# Reshaping a minibinder against a bacterial nucleosidase

The target was bacterial 5'-methylthioadenosine/adenosylhomocysteine nucleosidase, an enzyme that cuts adenine from its substrates. Its site comprised an exposed β-strand and the helices and loops around it.

Target sequence: VNIILSAIGADTVIREFKAESIIFTGVAGAVDNKLNIADMVVSKDLVQHDVDLTAFGRPMGLIPGSESIEFKADKNLIDIAYESAVKVLGKDKVKIGRIATGDQFIADKDKVEMIGKVFGASAVEMEGGAVAQVAHLYNIPFVVLRAVSDKADGSAKITYEDFVIIAANNSANIVKEMLKKIK

Starting binder, 65 residues: QDFDLELVSVEPEFEIETGKRVLVITFLYRMPDGSWSFNNLYLIGKEKNEEAVRELRREIERRRQ

Here is the predicted structure of the unmutated complex.
Amino acid sequence: VNIILSAIGADTVIREFKAESIIFTGVAGAVDNKLNIADMVVSKDLVQHDVDLTAFGRPMGLIPGSESIEFKADKNLIDIAYESAVKVLGKDKVKIGRIATGDQFIADKDKVEMIGKVFGASAVEMEGGAVAQVAHLYNIPFVVLRAVSDKADGSAKITYEDFVIIAANNSANIVKEMLKKIK
Amino acid sequence: QDFDLELVSVEPEFEIETGKRVLVITFLYRMPDGSWSFNNLYLIGKEKNEEAVRELRREIERRRQ
Repeated sequence: VNIILSAIGADTVIREFKAESIIFTGVAGAVDNKLNIADMVVSKDLVQHDVDLTAFGRPMGLIPGSESIEFKADKNLIDIAYESAVKVLGKDKVKIGRIATGDQFIADKDKVEMIGKVFGASAVEMEGGAVAQVAHLYNIPFVVLRAVSDKADGSAKITYEDFVIIAANNSANIVKEMLKKIK
Repeated sequence: QDFDLELVSVEPEFEIETGKRVLVITFLYRMPDGSWSFNNLYLIGKEKNEEAVRELRREIERRRQ
């Protein structure tokens, strides 16, 4: 992947805009086997699943210089996102959970089991962690929403061209509801 | 990582009822298996910020090189 959405790119935009809060949407692979394709995951927090300095005695996922493994989403934004997602999709299709970020597309059963067991993650993707880290650096409230596009163990993936349109529309409709509730 | 950034779109800022401004940046990707992926970044702030939008467009152009 190009690291175009890396922390450097996100940092520039967030700093220059002087954002007061951030909503980040996209797609993810399901780690929790109860999640189905097109379900929506609202971030409780985010972790980087591929940071491994355990050879130096550090916990799995701890980024050098960070005081914690996880980057917590904002409780008020979580509540607003959950309520909005339920309104758009129905309660059965929405979960609050941990999102794991890494620089690899995960489609391997052993990797999915590791990510789920070690981190307790519900979903895996490639960009949310960078946004969360920048938001944390600037003390900006954030929340991440991820539509499930595949099972990360490789067992299922949506292949028809229109899925990205469906996922994007669902996400946009959810954010539209959220914006009515912010303040 | 073997996917291509196909489109970056910056929507015009809009205002919500509280007077806050929202900027939306859309990223659209072509995955190696031919499928599509996306990210949308929503930045919510108090004021219109034309300089930030200009800098974002410059950064997008720089990264496409």

All structures and outcomes here were computed by a model, and none was tested experimentally. Each round applied a few swaps to the incumbent, the best binder so far.

## The paired strands and their surroundings

Round 1 tried L23->D/S37->A/L41->R. Binder L23 and L41 had rested on target F17 and F24 respectively, while S37 grazed target V27 and V164. The variant was predicted to bind much more weakly. The model could not place it confidently, so its contacts were unknown. Putting two charges against aromatic rings was a plausible cause.

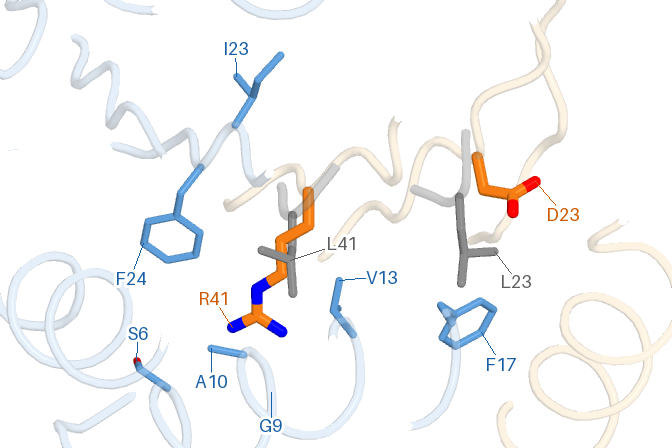
The swaps L23->D/L41->R near target F17 and F24, with old side chains gray, new ones orange and target residues blue. Only one of the repeated predictions is pictured each time, with dashes for its possible hydrogen bonds; some don't hold up in repeat predictions, and the text doesn't count them.

Round 2 made D2->T/R63->L. Binder D2 had no stable partner, and R63 only brushed target I3, S6, I8 and G9. The modelled interaction was essentially unchanged, and the incumbent stayed. L63 settled against target I8, apparently too small a gain to matter.

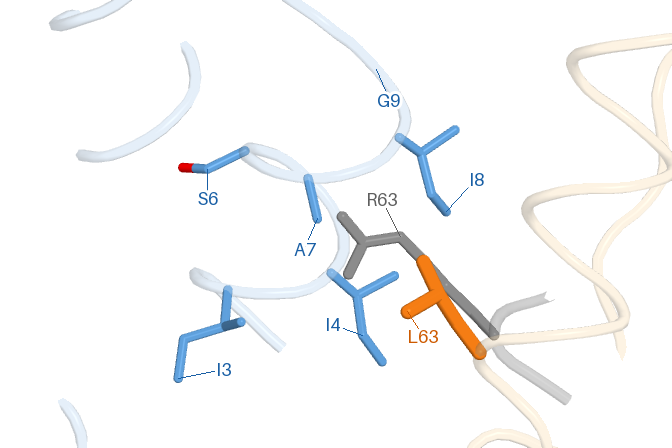
R63->L beside target I3, S6, A7 and I8.

In round 3, Q1->E/L41->R/E55->A revisited the leucine on target F24. Binder Q1 had skimmed target D103, Q104 and M126, and E55 had no lasting contact. Predicted binding was weaker. R41 still touched F24 and hydrogen-bonded to target S6, but binder L43 lost target A19. Both rounds containing R41 had fared poorly, suggesting that this pocket preferred a nonpolar occupant, though neither isolated the swap.

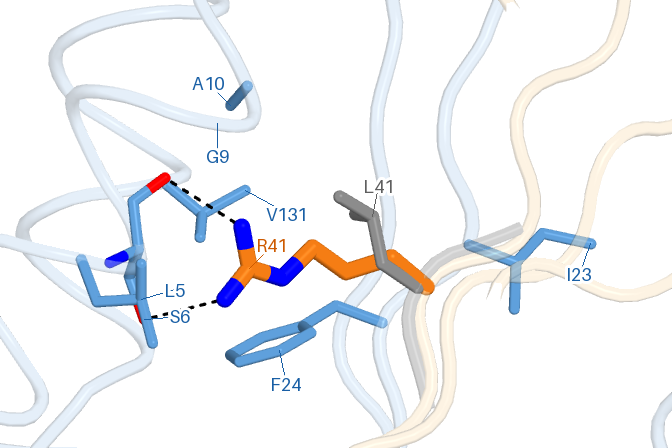
L41->R with target S6 and F24.

Round 4 introduced N39->D/N49->R. Binder N39 had lain against target F24 and E127 and hydrogen-bonded to target R146. N49 had touched target F17 and bonded to the backbone of target E16. This design was predicted to bind more tightly and became the incumbent. D39 formed a salt bridge with R146 and reached target I4, while R49 lay against target F17 and K18. The new charge pair may have outweighed repulsion from nearby E127, but either swap could have supplied the gain.

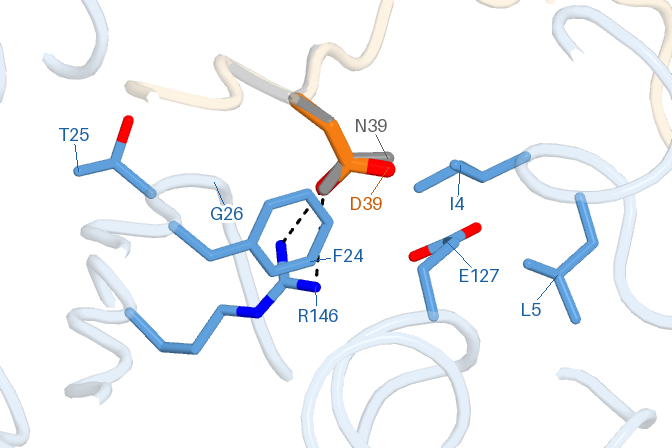
N39->D among target I4, F24, E127 and R146.

Round 5 tested N40->D/E50->P/E55->H. Binder N40 had paired through its backbone with target T25, and neither glutamate had a steady partner. The modelled interaction held about level, so the swaps were dropped. D40 kept the pairing, which needs no particular side chain, and H55 added a hydrogen bond to target E16 without evident benefit.

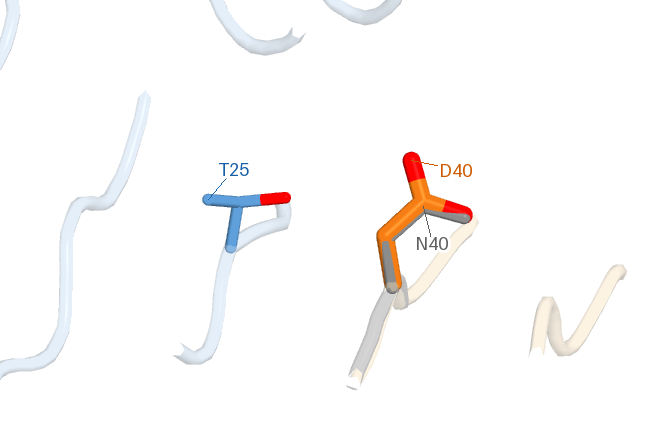
N40->D beside target T25.

## Around the target's C-terminal helix

Round 6 combined I16->E/N40->D, changing the binder isoleucine on target L179 and, again, the partner of target T25. The modelled interaction got weaker. D40 stayed paired, but E16 of the binder made no stable contact, and binder F27 left target I4 and I8. Since D40 had seemed tolerable before, trading a hydrophobic contact for a charge was the likelier cause.

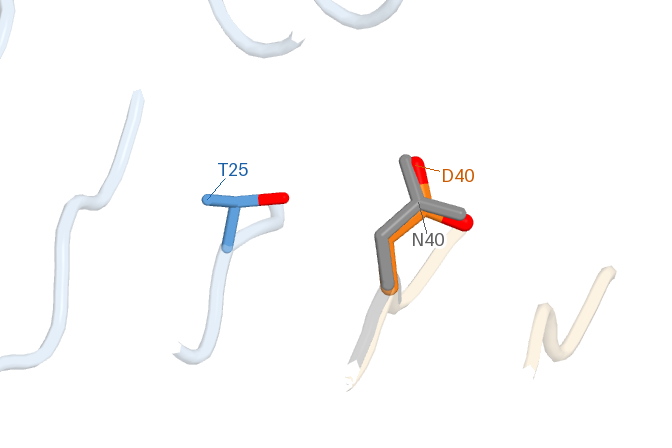
N40->D next to target T25.

Next came F14->L/D33->E/I44->R in round 7. Binder F14 and I44 had both leaned on target L179. I44 had also touched target I23 and paired with the backbone of target E20 and S21, while D33 barely reached target K157. Predicted binding fell sharply. E33 formed a salt bridge with K157, and R44 kept the pairing and added hydrogen bonds to the backbone of target I182 and K183. However, binder positions 14, 16 and 44 all lost L179. The polar gains probably could not repay that loss of hydrophobic packing.

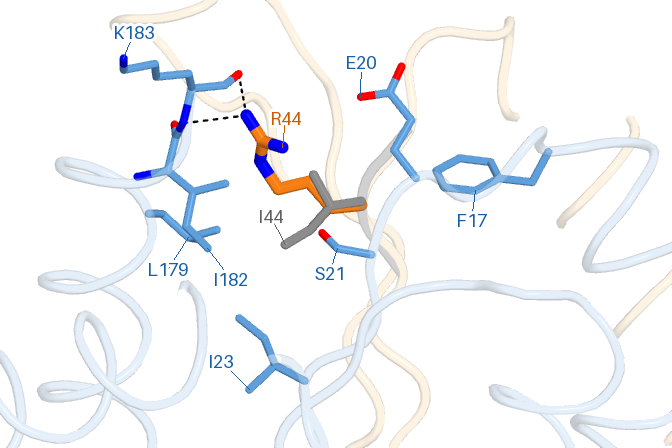
I44->R near target I23, L179, I182 and K183.

Round 8 brought I16->V/S37->I/A52->H. Binder I16 had touched target L179, S37 had grazed target V27 and V164, and A52 had sat against target E16. The result was predicted to bind more weakly. V16 retained L179, I37 met V27, and H52 bonded to the E16 backbone. Elsewhere, binder K46 lost its salt bridge with target E20, but the contacts singled out no culprit.

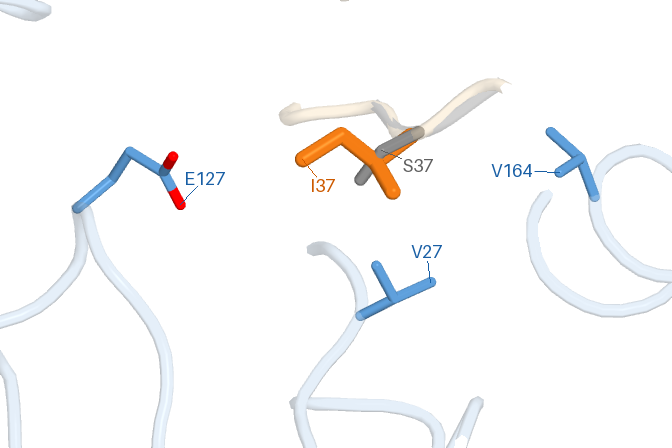
S37->I with target V27, E127 and V164.

The swaps in round 9 were T18->N/L56->Y. Binder T18 had lightly touched target I182 and K183, and L56 had nestled against target I8 and V13. The modelled interaction weakened. N18 gained a hydrogen bond to the I182 backbone, but Y56 found no steady partner, and binder F27 lost target I4 and I8. Tyrosine may have been too bulky for the leucine's place.

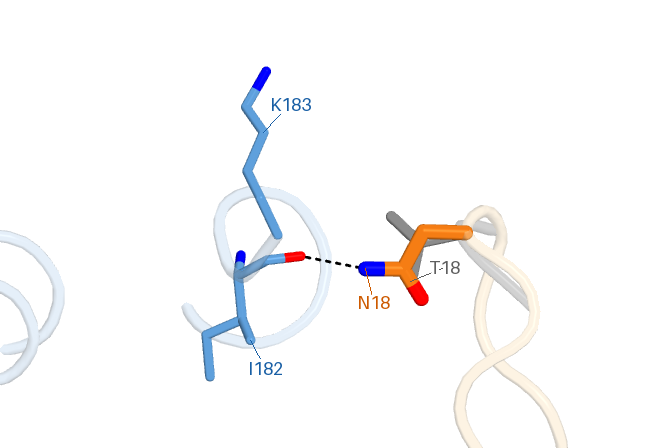
T18->N beside target I182 and K183.

Round 10 examined I44->L/A52->L, where the old binder residues had touched target I23 and L179, and target E16, respectively. Predicted binding hardly moved, and the incumbent remained. L44 kept its backbone pairing and L179, exchanging I23 for target I182, while L52 added target F17. Unlike arginine, leucine preserved the hydrophobic character of position 44, which probably explained the tolerance.

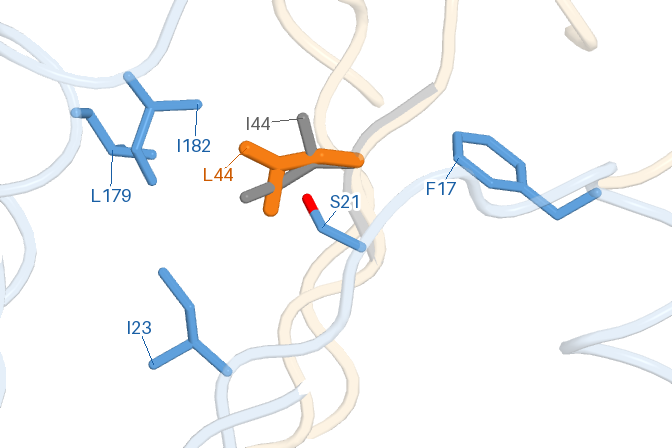
I44->L among target I23, L179 and I182.

Round 11 applied K20->Y/R63->E. Binder K20 had formed a salt bridge with target E20, and had both touched target K183 and bonded to its backbone. R63 had bonded to the backbone of target S6 and touched target A7. The modelled interaction stayed about the same, so neither swap was kept. Y20 gave up the salt bridge but held K183 and added target I182, while E63 met target I3. New packing may have offset the lost polar contacts.

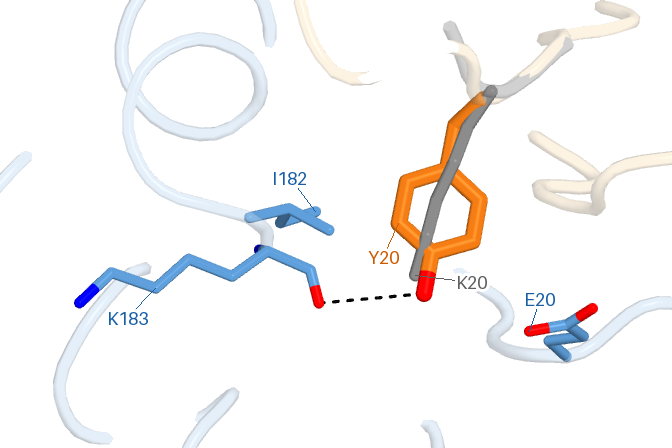
K20->Y with target E20, I182 and K183.

## The loops and the binder's third strand

In round 12, the swaps were E13->I/D33->W/R49->L. Binder E13 had touched target F17, D33 had grazed target K157, and R49 had spanned target F17 and K18. This variant was predicted to bind more weakly. W33 spread across target F105, A156, K157 and Y160, but I13 lost F17, L49 lost K18, and binder W36 left target V164. The new patch seemingly failed to compensate for established contacts.

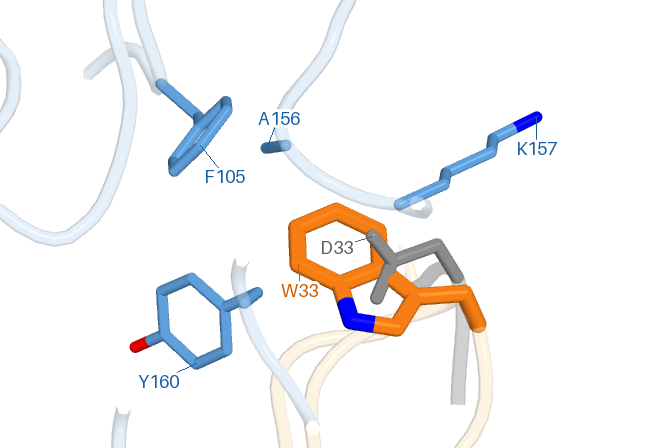
D33->W with target F105, A156, K157 and Y160.

Round 13 tried I25->M/F27->K/R63->Y. Binder I25 had brushed target I8, F27 had covered target I4 and I8, and R63 had engaged target S6 and A7. The modelled interaction became weaker. M25 barely met target G9, K27 only skimmed target L5 and S6, and Y63 rested on L5. Other replacements of R63 had been tolerated, so losing the aromatic cover at position 27 was the more likely reason.

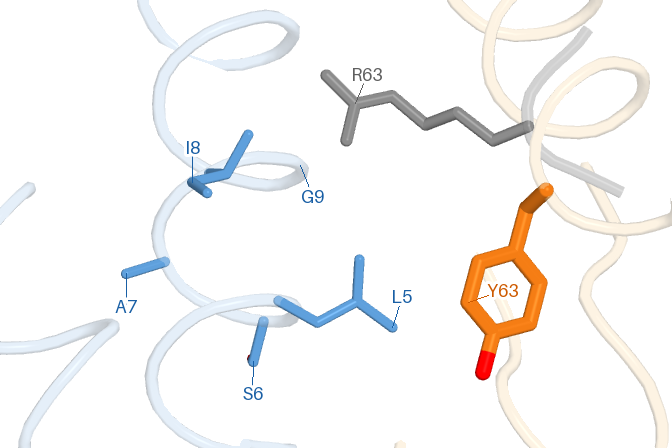
R63->Y near target L5, S6, A7 and I8.

Round 14 made E13->K/L23->M/L43->A. Binder E13 and L23 had both touched target F17, and L43 had sat among target I14, F17, A19 and I22. The design was predicted to bind far more weakly. M23 held F17, but K13 lost it, and A43 reached only target V13. Shrinking the leucine probably left a hydrophobic pocket underfilled.

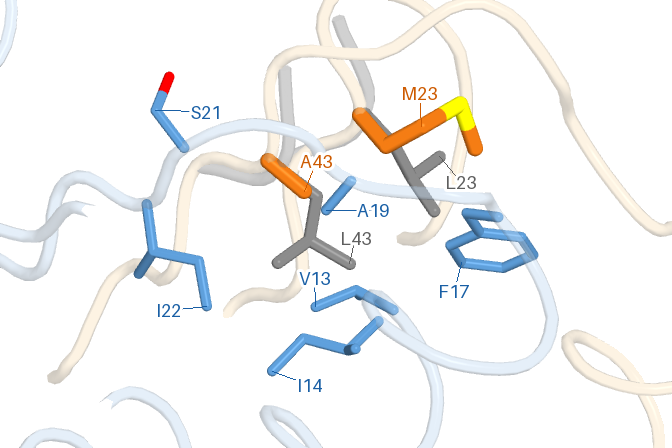
L23->M/L43->A among target V13, I14, F17, A19 and I22.

Round 15 tested T18->S/R21->H/N40->D. Binder T18 had grazed target I182 and K183, R21 had brushed target F17, and N40 had paired with target T25. The modelled interaction got stronger, making this the incumbent. S18 bonded to the I182 backbone and lay against K183, while H21 and D40 kept their predecessors' contacts. Binder V22 gained target L179, and L43 regained target V13. Serine may have fitted the chain end better, but N18 had made a similar bond in a losing design, so the cause remained uncertain.

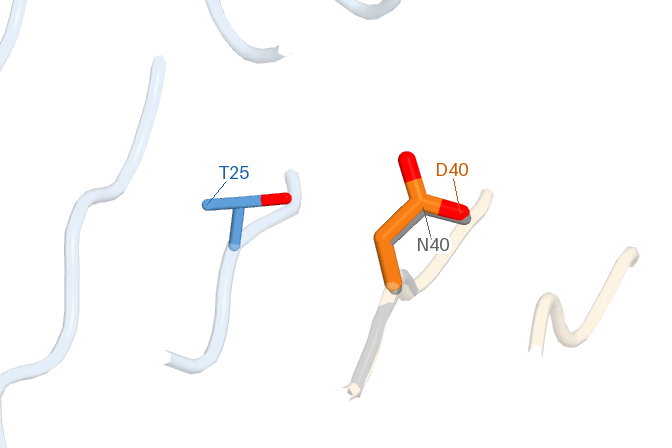
N40->D alongside target T25.

## The interface as a whole

The best design overall came from round 15 and carried T18->S/R21->H/N39->D/N40->D/N49->R. It was predicted to bind more tightly than the start, with a confidently modelled interface.

Final binder: QDFDLELVSVEPEFEIESGKHVLVITFLYRMPDGSWSFDDLYLIGKEKREEAVRELRREIERRRQ

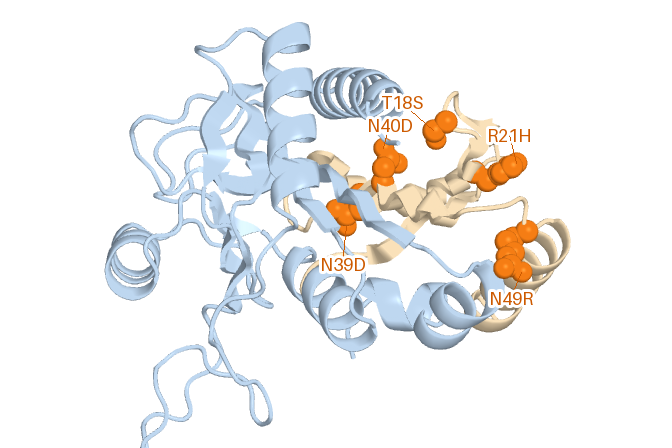
The final complex, with the target pale blue, the binder pale orange and side chains that differ from the start as orange spheres.

The predictions favored a binder strand whose positions 40, 42 and 44 paired with the target backbone at T25, I23, S21 and E20, flanked by hydrophobic side chains. Binder L41 covered target F24, L43 filled the pocket by target F17 and I22, and F27 and L56 met target I8 and V13. Nonpolar residues at binder positions 14, 16 and 44 gathered around target L179. Binder W36, F38 and Y42, never varied, supplied aromatic packing near target V164, A168 and V175.

Among polar residues, the predictions favored aspartate at binder position 39 facing target R146, arginine at 49 and serine at 18, though each arrived with other swaps. They disfavored designs that put charges into the hydrophobic patches, shrank L43 or enlarged L56, even when new contacts appeared elsewhere.